Recognition of a Nitrospirota Fe/B12-binding domain protein by a minibinder

The target is an Fe/B12 periplasmic-binding domain-containing protein from Nitrospirota. Its binding site consists largely of loops and neighboring helices, with aromatic, aliphatic and charged side chains side by side.

Target sequence: MTEAMRGRVRTLSSRLEGLQRPRVLYILNSQPLITVGPGSFIHHLIEVAGGDNIATDAHAPYPRINMEDVLRKNPEYILFPVGRFEGIPQDEQDSWKRWTDLSAVRHGRLYQIPSDLLNRPGPRVIDGLELLARTFHPEIFSDRQDAR

The 68-residue minibinder starts as: SEEEEFEKALKEAKEAISSAKSAKEAEDAFDKYTEETNKKFSDGYFKSIFYYELIDELSKVVNPEFFQ

Predicted structure:
Amino acid sequence: MTEAMRGRVRTLSSRLEGLQRPRVLYILNSQPLITVGPGSFIHHLIEVAGGDNIATDAHAPYPRINMEDVLRKNPEYILFPVGRFEGIPQDEQDSWKRWTDLSAVRHGRLYQIPSDLLNRPGPRVIDGLELLARTFHPEIFSDRQDAR
Amino acid sequence: SEEEEFEKALKEAKEAISSAKSAKEAEDAFDKYTEETNKKFSDGYFKSIFYYELIDELSKVVNPEFFQ
């Protein structure tokens, strides 16, 4: 990792310090319902970006979850990676809107994330990390330079 | 079986990435095997798991200190 990359991560980590960490669900696959958990690269990115992965207590990097667990954990953000090598169909993404008891659904916090920003541990992953942080903590990127 | 084919392909891809002698060689292997897997398997579950397992393997070779 270059010094410039380390500097960007340190700056981000400093800005995230002390903030509440919203609950996040990342949708790897729809049927079966698979998310990311401890030991996976994306779980690490979510945590560094200041999110609280609802699957953090799982014992596998790509755990199956059921809707009962999702409802109990009540994610505030639901993320759908999209790109050439992944992405569930739009109608399956939209079907999540029926779960109106979820905080993410009530507040319209269902986001598509460009898979290319997260799929490599190279320099572009820092752009992905910053995108996640901005998504979870819009106030720290509060004015005119943000994409939201 | 397709499961046996998946496990064999995954093991081969991980070994190619983990044995790479440079970041570029690891990334080239990642690109090769994700492309081959995308053509070989039609099941979205196998393709997704394969892809994410390779992302994890690549992260251990390219910028491993970041994955801490």

The binder meets the site with its second and third helices and its C-terminal tail. All structures and binding effects here are evaluated in silico, not measured. Each mutant is compared with the parent sequence, meaning the best design so far, and every mutation is in the binder.

The first mutant combines Ser48Ile and Ile55Ser in the third helix. Ser48 grazes target Leu28 and Asn29, while Ile55 rests against target Phe41 and Asn119. The mutant is predicted to bind far worse and is discarded. It has no reliable modelled pose, so the effect of added bulk at 48 cannot be separated from that of lost bulk at 55.

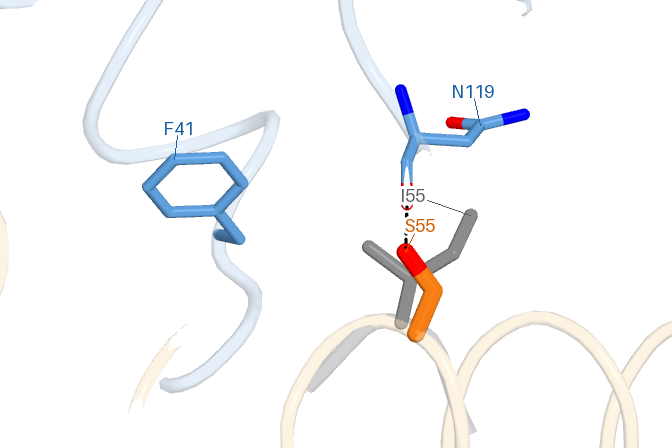
Ile55Ser beside target Phe41 and Asn119, with the old side chain gray, the new one orange and target residues blue. Dashes in these pictures mark polar contacts in a single prediction; the text follows the consensus of the predictions, so the two can differ.

Thr34Val, Ser48Val and Ile55Tyr alter the same two positions and a second-helix threonine that brushes target Phe85. The combination greatly underperforms in silico. Again no dependable pose emerges; a tyrosine may be too large for the space beside target Phe41 and Asn119.

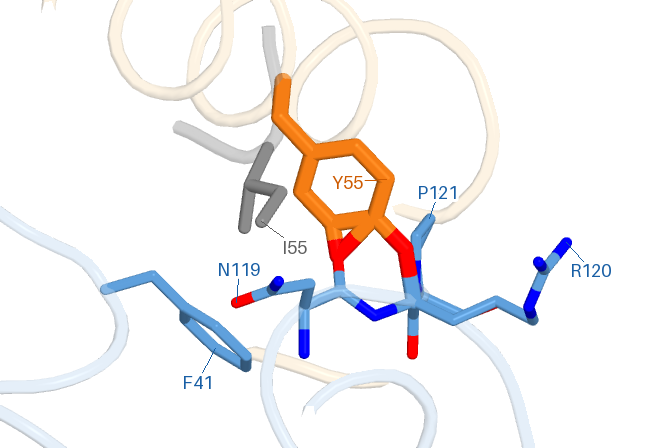
Ile55Tyr with target Phe41, Asn119, Arg120 and Pro121.

Thr34Arg and Glu35His replace that threonine and its neighbor, which forms a salt bridge with target Arg84. The modelled interface deteriorates, and the binder's placement becomes uncertain. Removing an acid and adding a base near a target arginine plausibly creates repulsion.

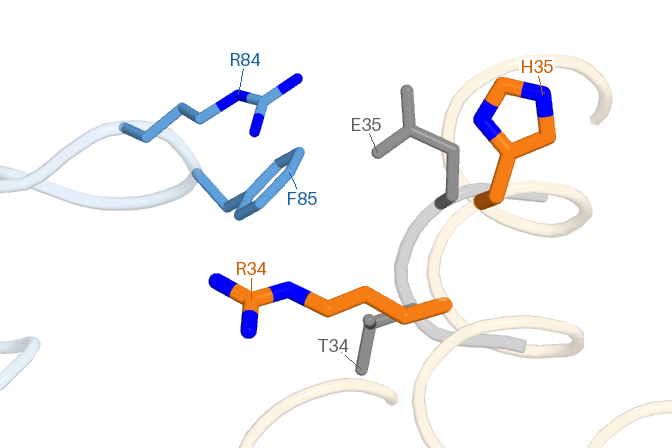
Thr34Arg and Glu35His near target Arg84 and Phe85.

Ile55Ser is next paired with Ser59Val, one turn along the helix, where the serine lies against target Phe41 and Pro121. This mutant is predicted to bind better and becomes the parent sequence. Ser55 hydrogen-bonds to the backbone of target Asn119, and Val59 covers Phe41 and Pro121, although binder Tyr51 and Asn63 each lose a hydrogen bond. The pair seems to sort the chemistry, placing a hydroxyl by the backbone and a hydrocarbon by the rings. Since Ser55 is accepted here, suspicion for the first result shifts toward Ile48.

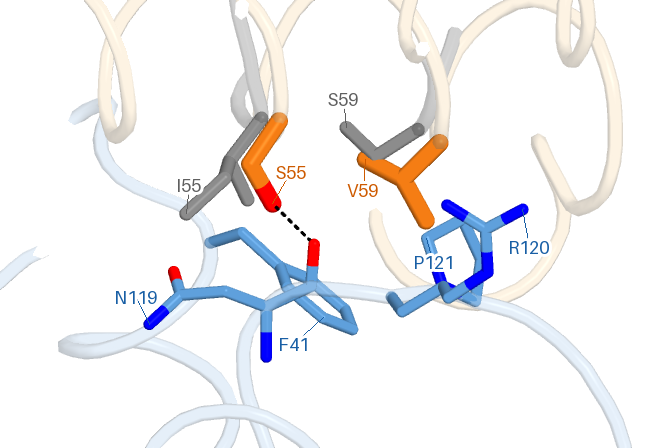
Ile55Ser and Ser59Val with target Phe41, Asn119, Arg120 and Pro121.

Thr34Val, Ser48Val and Tyr51Phe remove three hydroxyls. Thr34 lightly touches target Phe85, Ser48 skims target Leu28 and Glu86, and Tyr51 sits against target Phe85, Glu86 and Asn119. Predicted binding is essentially unchanged, so the parent sequence stays. Val34 packs against Phe85, Val48 against Leu28 and Asn29, and Phe51 keeps the tyrosine's partners. Binder Tyr52, however, loses hydrogen bonds to target Tyr26 and Glu86, which may offset the added packing.

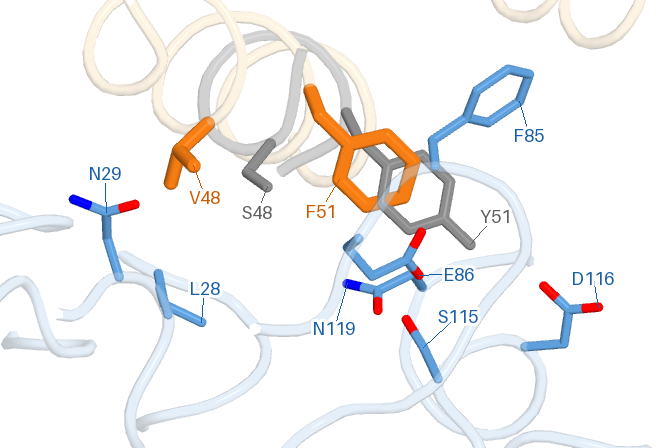
Tyr51Phe and Ser48Val with target Leu28, Asn29, Phe85, Glu86 and Asn119.

Tyr45Ile and Phe67Tyr act at opposite ends of the interface, where Tyr45 lies on target Asn29 and Ile34 and Phe67 on target Phe41. Together they are predicted to destabilize the complex greatly. Tyr67 retains its partner, whereas Ile45 reaches only target Pro32. Loss of the broad ring at 45 is a likely cause, though the tail's new hydroxyl may contribute.

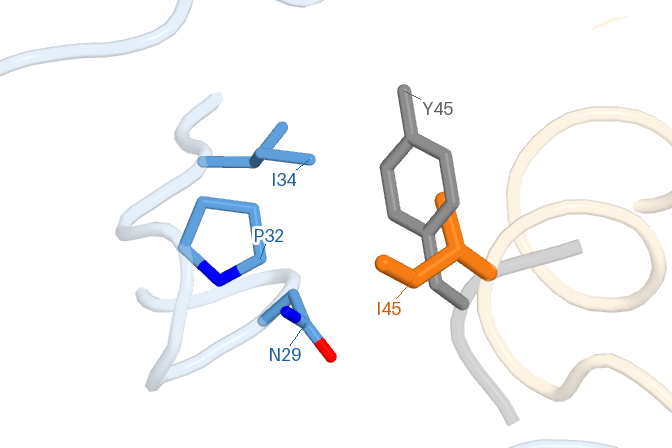
Tyr45Ile with target Asn29, Pro32 and Ile34.

Thr34Val is then combined with Gly44Ser. The threonine just reaches target Phe85, and the glycine has no persistent contact. The modelled interface improves, and both mutations enter the parent sequence. Val34 packs against Phe85, and Ser44 gains a hydrogen bond to target Asn29. Serine also suits a helix better than glycine does, but neither mutation is tested alone.

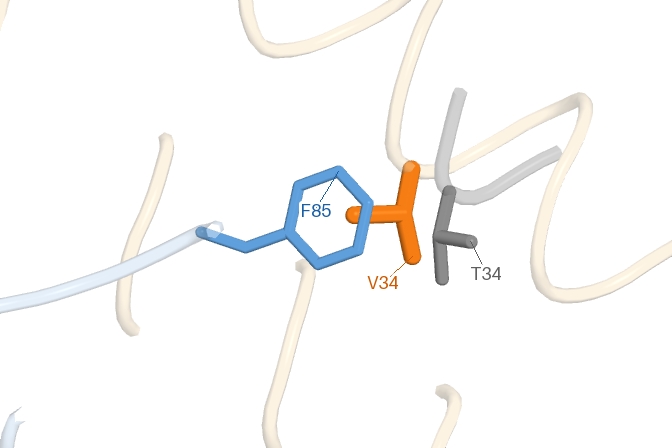
Thr34Val beside target Phe85.

Tyr33His changes a residue with no lasting target contact, while Glu35Lys reverses a charge that pairs with target Arg84 and lies against target Phe85. The result is computed to be neutral, and neither is adopted. His33 makes no steady contact, and Lys35 only grazes Phe85. The salt bridge appears dispensable, perhaps because water competes for such pairs.

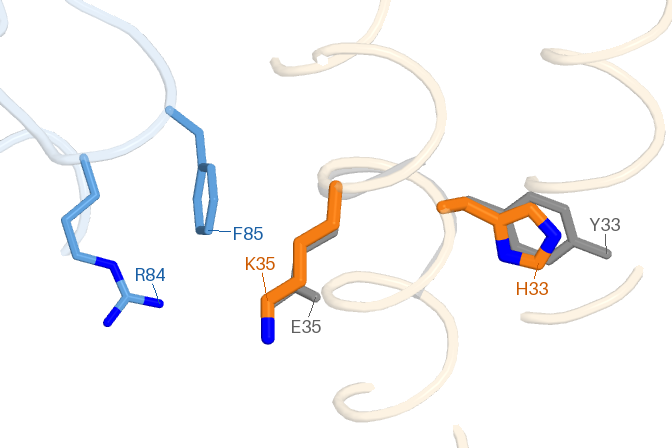
Glu35Lys and Tyr33His, with target Arg84 and Phe85.

Tyr45Leu, Ser48Val and Tyr52Phe run along one helical face. Tyr45 covers target Pro32 and Ile34, and Ser48 brushes target Leu28 and Asn29. Tyr52 nests among target Leu28, Ile42, Tyr62 and Asn119, hydrogen-bonding to target Tyr26 and Glu86. The mutant is predicted to bind far worse and has no trustworthy pose. Because Val48 was tolerated earlier, the lost ring at 45 or the lost hydroxyl at 52 is more probably responsible.

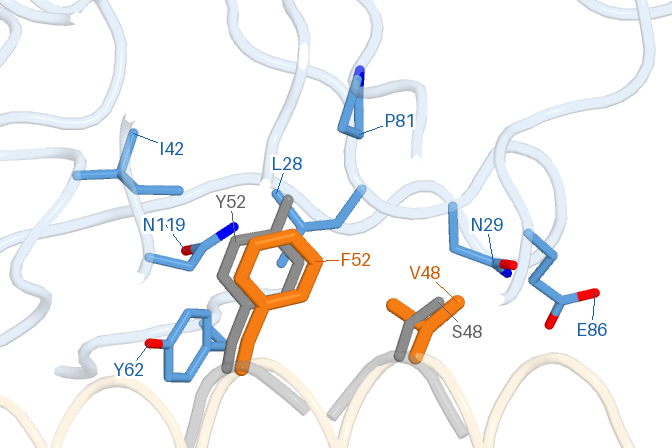
Tyr52Phe and Ser48Val with target Leu28, Asn29, Ile42, Tyr62 and Glu86.

Ser48Leu and Tyr52Asp exchange the same lightly engaged serine and well-surrounded tyrosine. The pair is computed to be highly unfavorable, leaving no convincing pose. Aspartate would vacate a partly hydrophobic pocket and bring negative charge toward target Glu86, while leucine may crowd position 48.

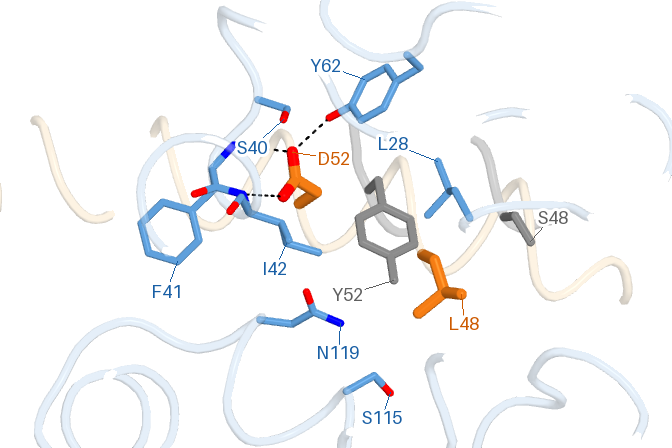
Tyr52Asp and Ser48Leu with target Leu28, Phe41, Ile42, Tyr62 and Asn119.

Glu35Lys and Tyr51Phe flank target Phe85, the glutamate also bridging to target Arg84 and the tyrosine touching target Glu86 and Asn119. The mutant performs on a par with the parent sequence in silico and is not kept. Lys35 sits near the like charge of Arg84, and Phe51 slips off Phe85, which binder Asn38 now contacts. Neither the acid nor the hydroxyl seems essential.

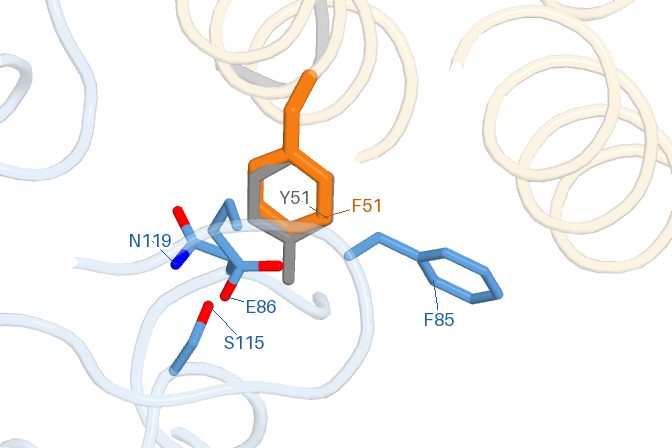
Tyr51Phe with target Phe85, Glu86, Ser115 and Asn119.

Tyr45Phe, Val59Lys and Phe66Leu alter three packing residues. Tyr45 meets target Pro32 and Ile34, Val59 meets target Phe41 and Pro121, and Phe66 lies among target Met1, Met5, Phe41, Val125 and Ile126. The modelled interface deteriorates sharply. Phe45 keeps its contacts, but Lys59 leaves Pro121 for target Asn119 and the backbone of Leu118. Leu66 retains only Phe41 and Val125 and loses a backbone hydrogen bond to target His44. An underfilled pocket and a charge on a nonpolar patch could both contribute.

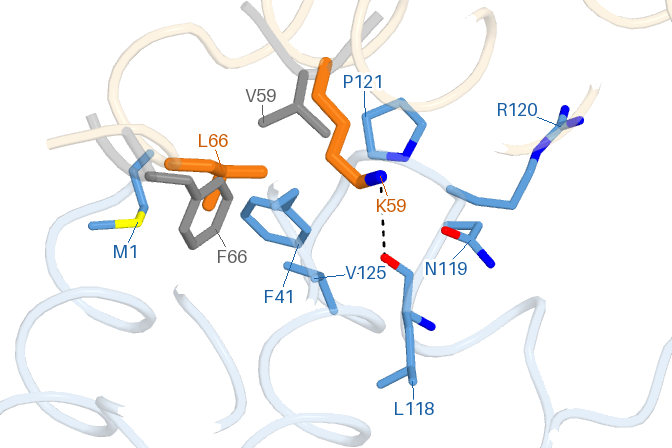
Phe66Leu and Val59Lys with target Met1, Phe41, Leu118, Pro121 and Val125.

Ser48Val and Tyr51Phe, facing target Leu28 and Phe85 respectively, are now joined by Val59Thr at the Phe41–Pro121 patch. This mutant underperforms in silico. Val48 packs against target Leu28 and Asn29 and Phe51 holds its contacts, but Thr59 loses Pro121, and binder Tyr52 loses target Tyr26. As the first two mutations were tolerated before, the polar threonine is the likeliest cause.

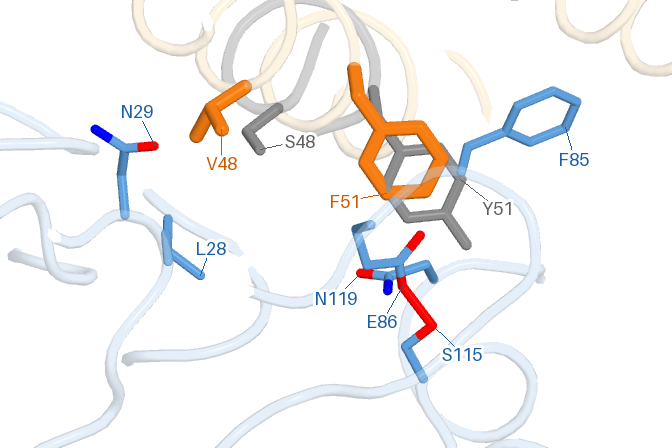
Tyr51Phe and Ser48Val with target Leu28, Asn29, Phe85, Glu86 and Asn119.

Asn38Tyr and Glu53Val replace a residue that skims target Phe85 and one that leans on target Tyr62. Predicted binding holds level, and the parent sequence is retained. Tyr38 packs against Phe85 and Val53 against Tyr62, so more hydrophobic contact is apparently not enough here.

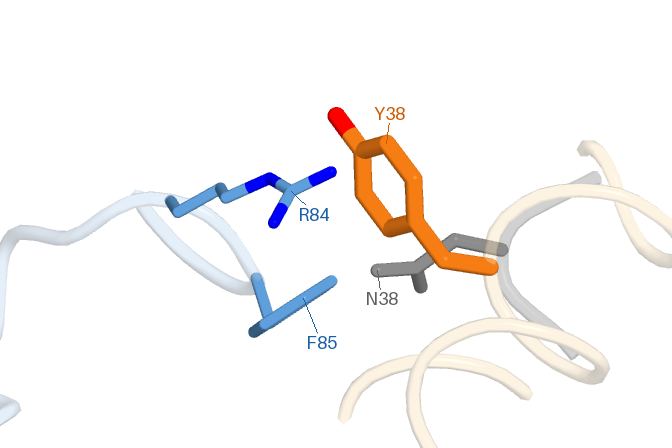
Asn38Tyr near target Arg84 and Phe85.

Ser44Ala removes the hydroxyl bonded to target Asn29, and Phe67Trp enlarges a ring resting on target Ser40 and Phe41. The pair is predicted to destabilize the complex. Ala44 hardly reaches Asn29, while Trp67 spreads onto target Gly39. The missing hydrogen bond is a reasonable explanation, although the bulkier ring could also be at fault.

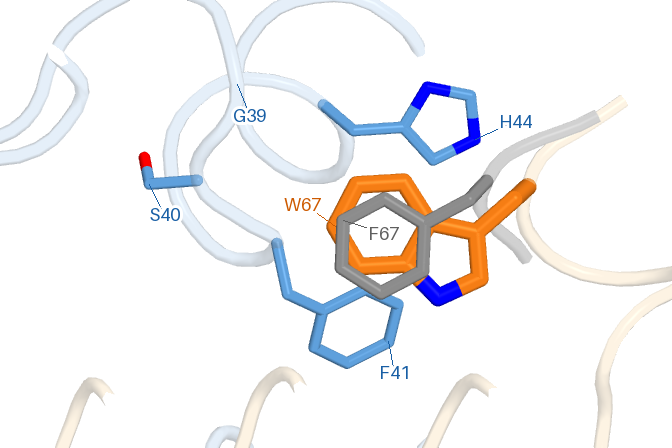
Phe67Trp with target Gly39, Ser40, Phe41 and His44.

Tyr33His, Ser48Val and Tyr51Phe combine a position without steady contacts, the serine brushing target Leu28 and Asn29, and the tyrosine against target Phe85, Glu86 and Asn119. The mutant outperforms the parent sequence in silico, and all three are kept. Val48 packs against Leu28 and Asn29, Phe51 preserves its partners, and His33 still has none. Elsewhere, binder Glu27 gains a salt bridge to target Arg120 and contact with Pro121, while binder Tyr52 gives up target Tyr26 and Asn119. Each mutation has appeared in a neutral mutant, so the benefit may depend on context; the contacts do not fully explain it.

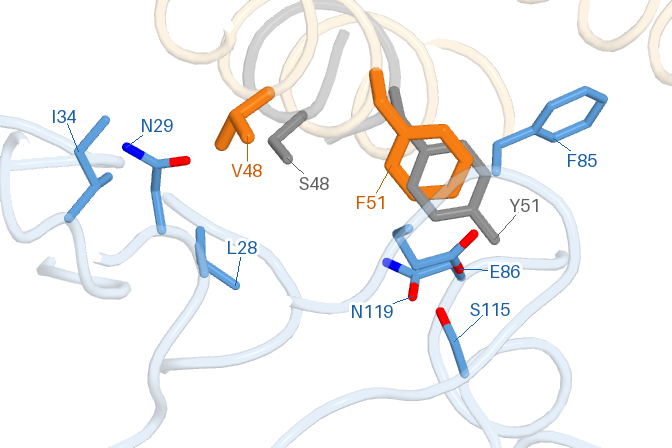
Tyr51Phe and Ser48Val with target Leu28, Asn29, Ile34, Phe85, Glu86 and Asn119.

This is the best design overall. It carries Tyr33His, Thr34Val, Gly44Ser, Ser48Val, Tyr51Phe, Ile55Ser and Ser59Val, has a confidently modelled interface, and is predicted to bind far better than the starting design.

Final sequence: SEEEEFEKALKEAKEAISSAKSAKEAEDAFDKHVEETNKKFSDSYFKVIFFYELSDELVKVVNPEFFQ

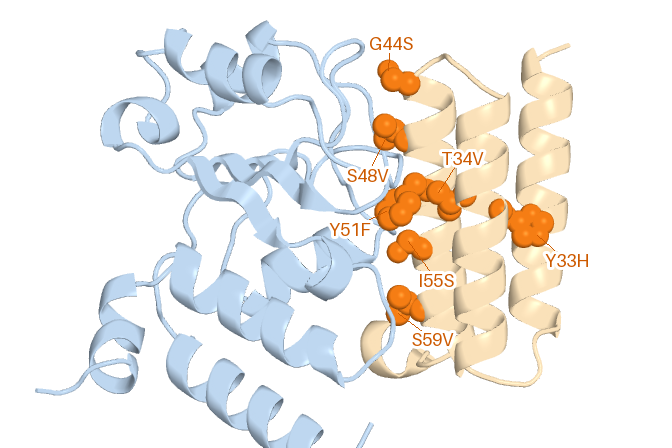
The whole final complex, with the target pale blue, the binder pale orange and side chains that differ from the start as orange spheres.

For this target, the predictions favor aromatic anchors on the binder: Tyr45 over target Pro32 and Ile34, Tyr52 among target Leu28, Ile42 and Tyr62, and Phe66 between target Met5, Phe41 and Val125. Around them belong compact nonpolar residues, with valine at 34 against target Phe85, at 48 against target Leu28, and at 59 against target Phe41 and Pro121. Serines at 44 and 55 supply hydrogen bonds to target Asn29 and Asn119. Binder Asp56 bonds to target Tyr62 and the Phe41 backbone, and binder Glu27 and Asp31 pair with target Arg120, though these three are never varied. Position 51 accepts phenylalanine or tyrosine, and 35, 38 and 53 appear permissive.

The predictions disfavor aliphatic residues at 45 or 66, replacement of Tyr52, leucine or isoleucine at 48, tyrosine at 55, threonine or lysine at 59, arginine at 34, and enlargement of Phe67. Because the mutations always come in groups, each of these preferences is an inference.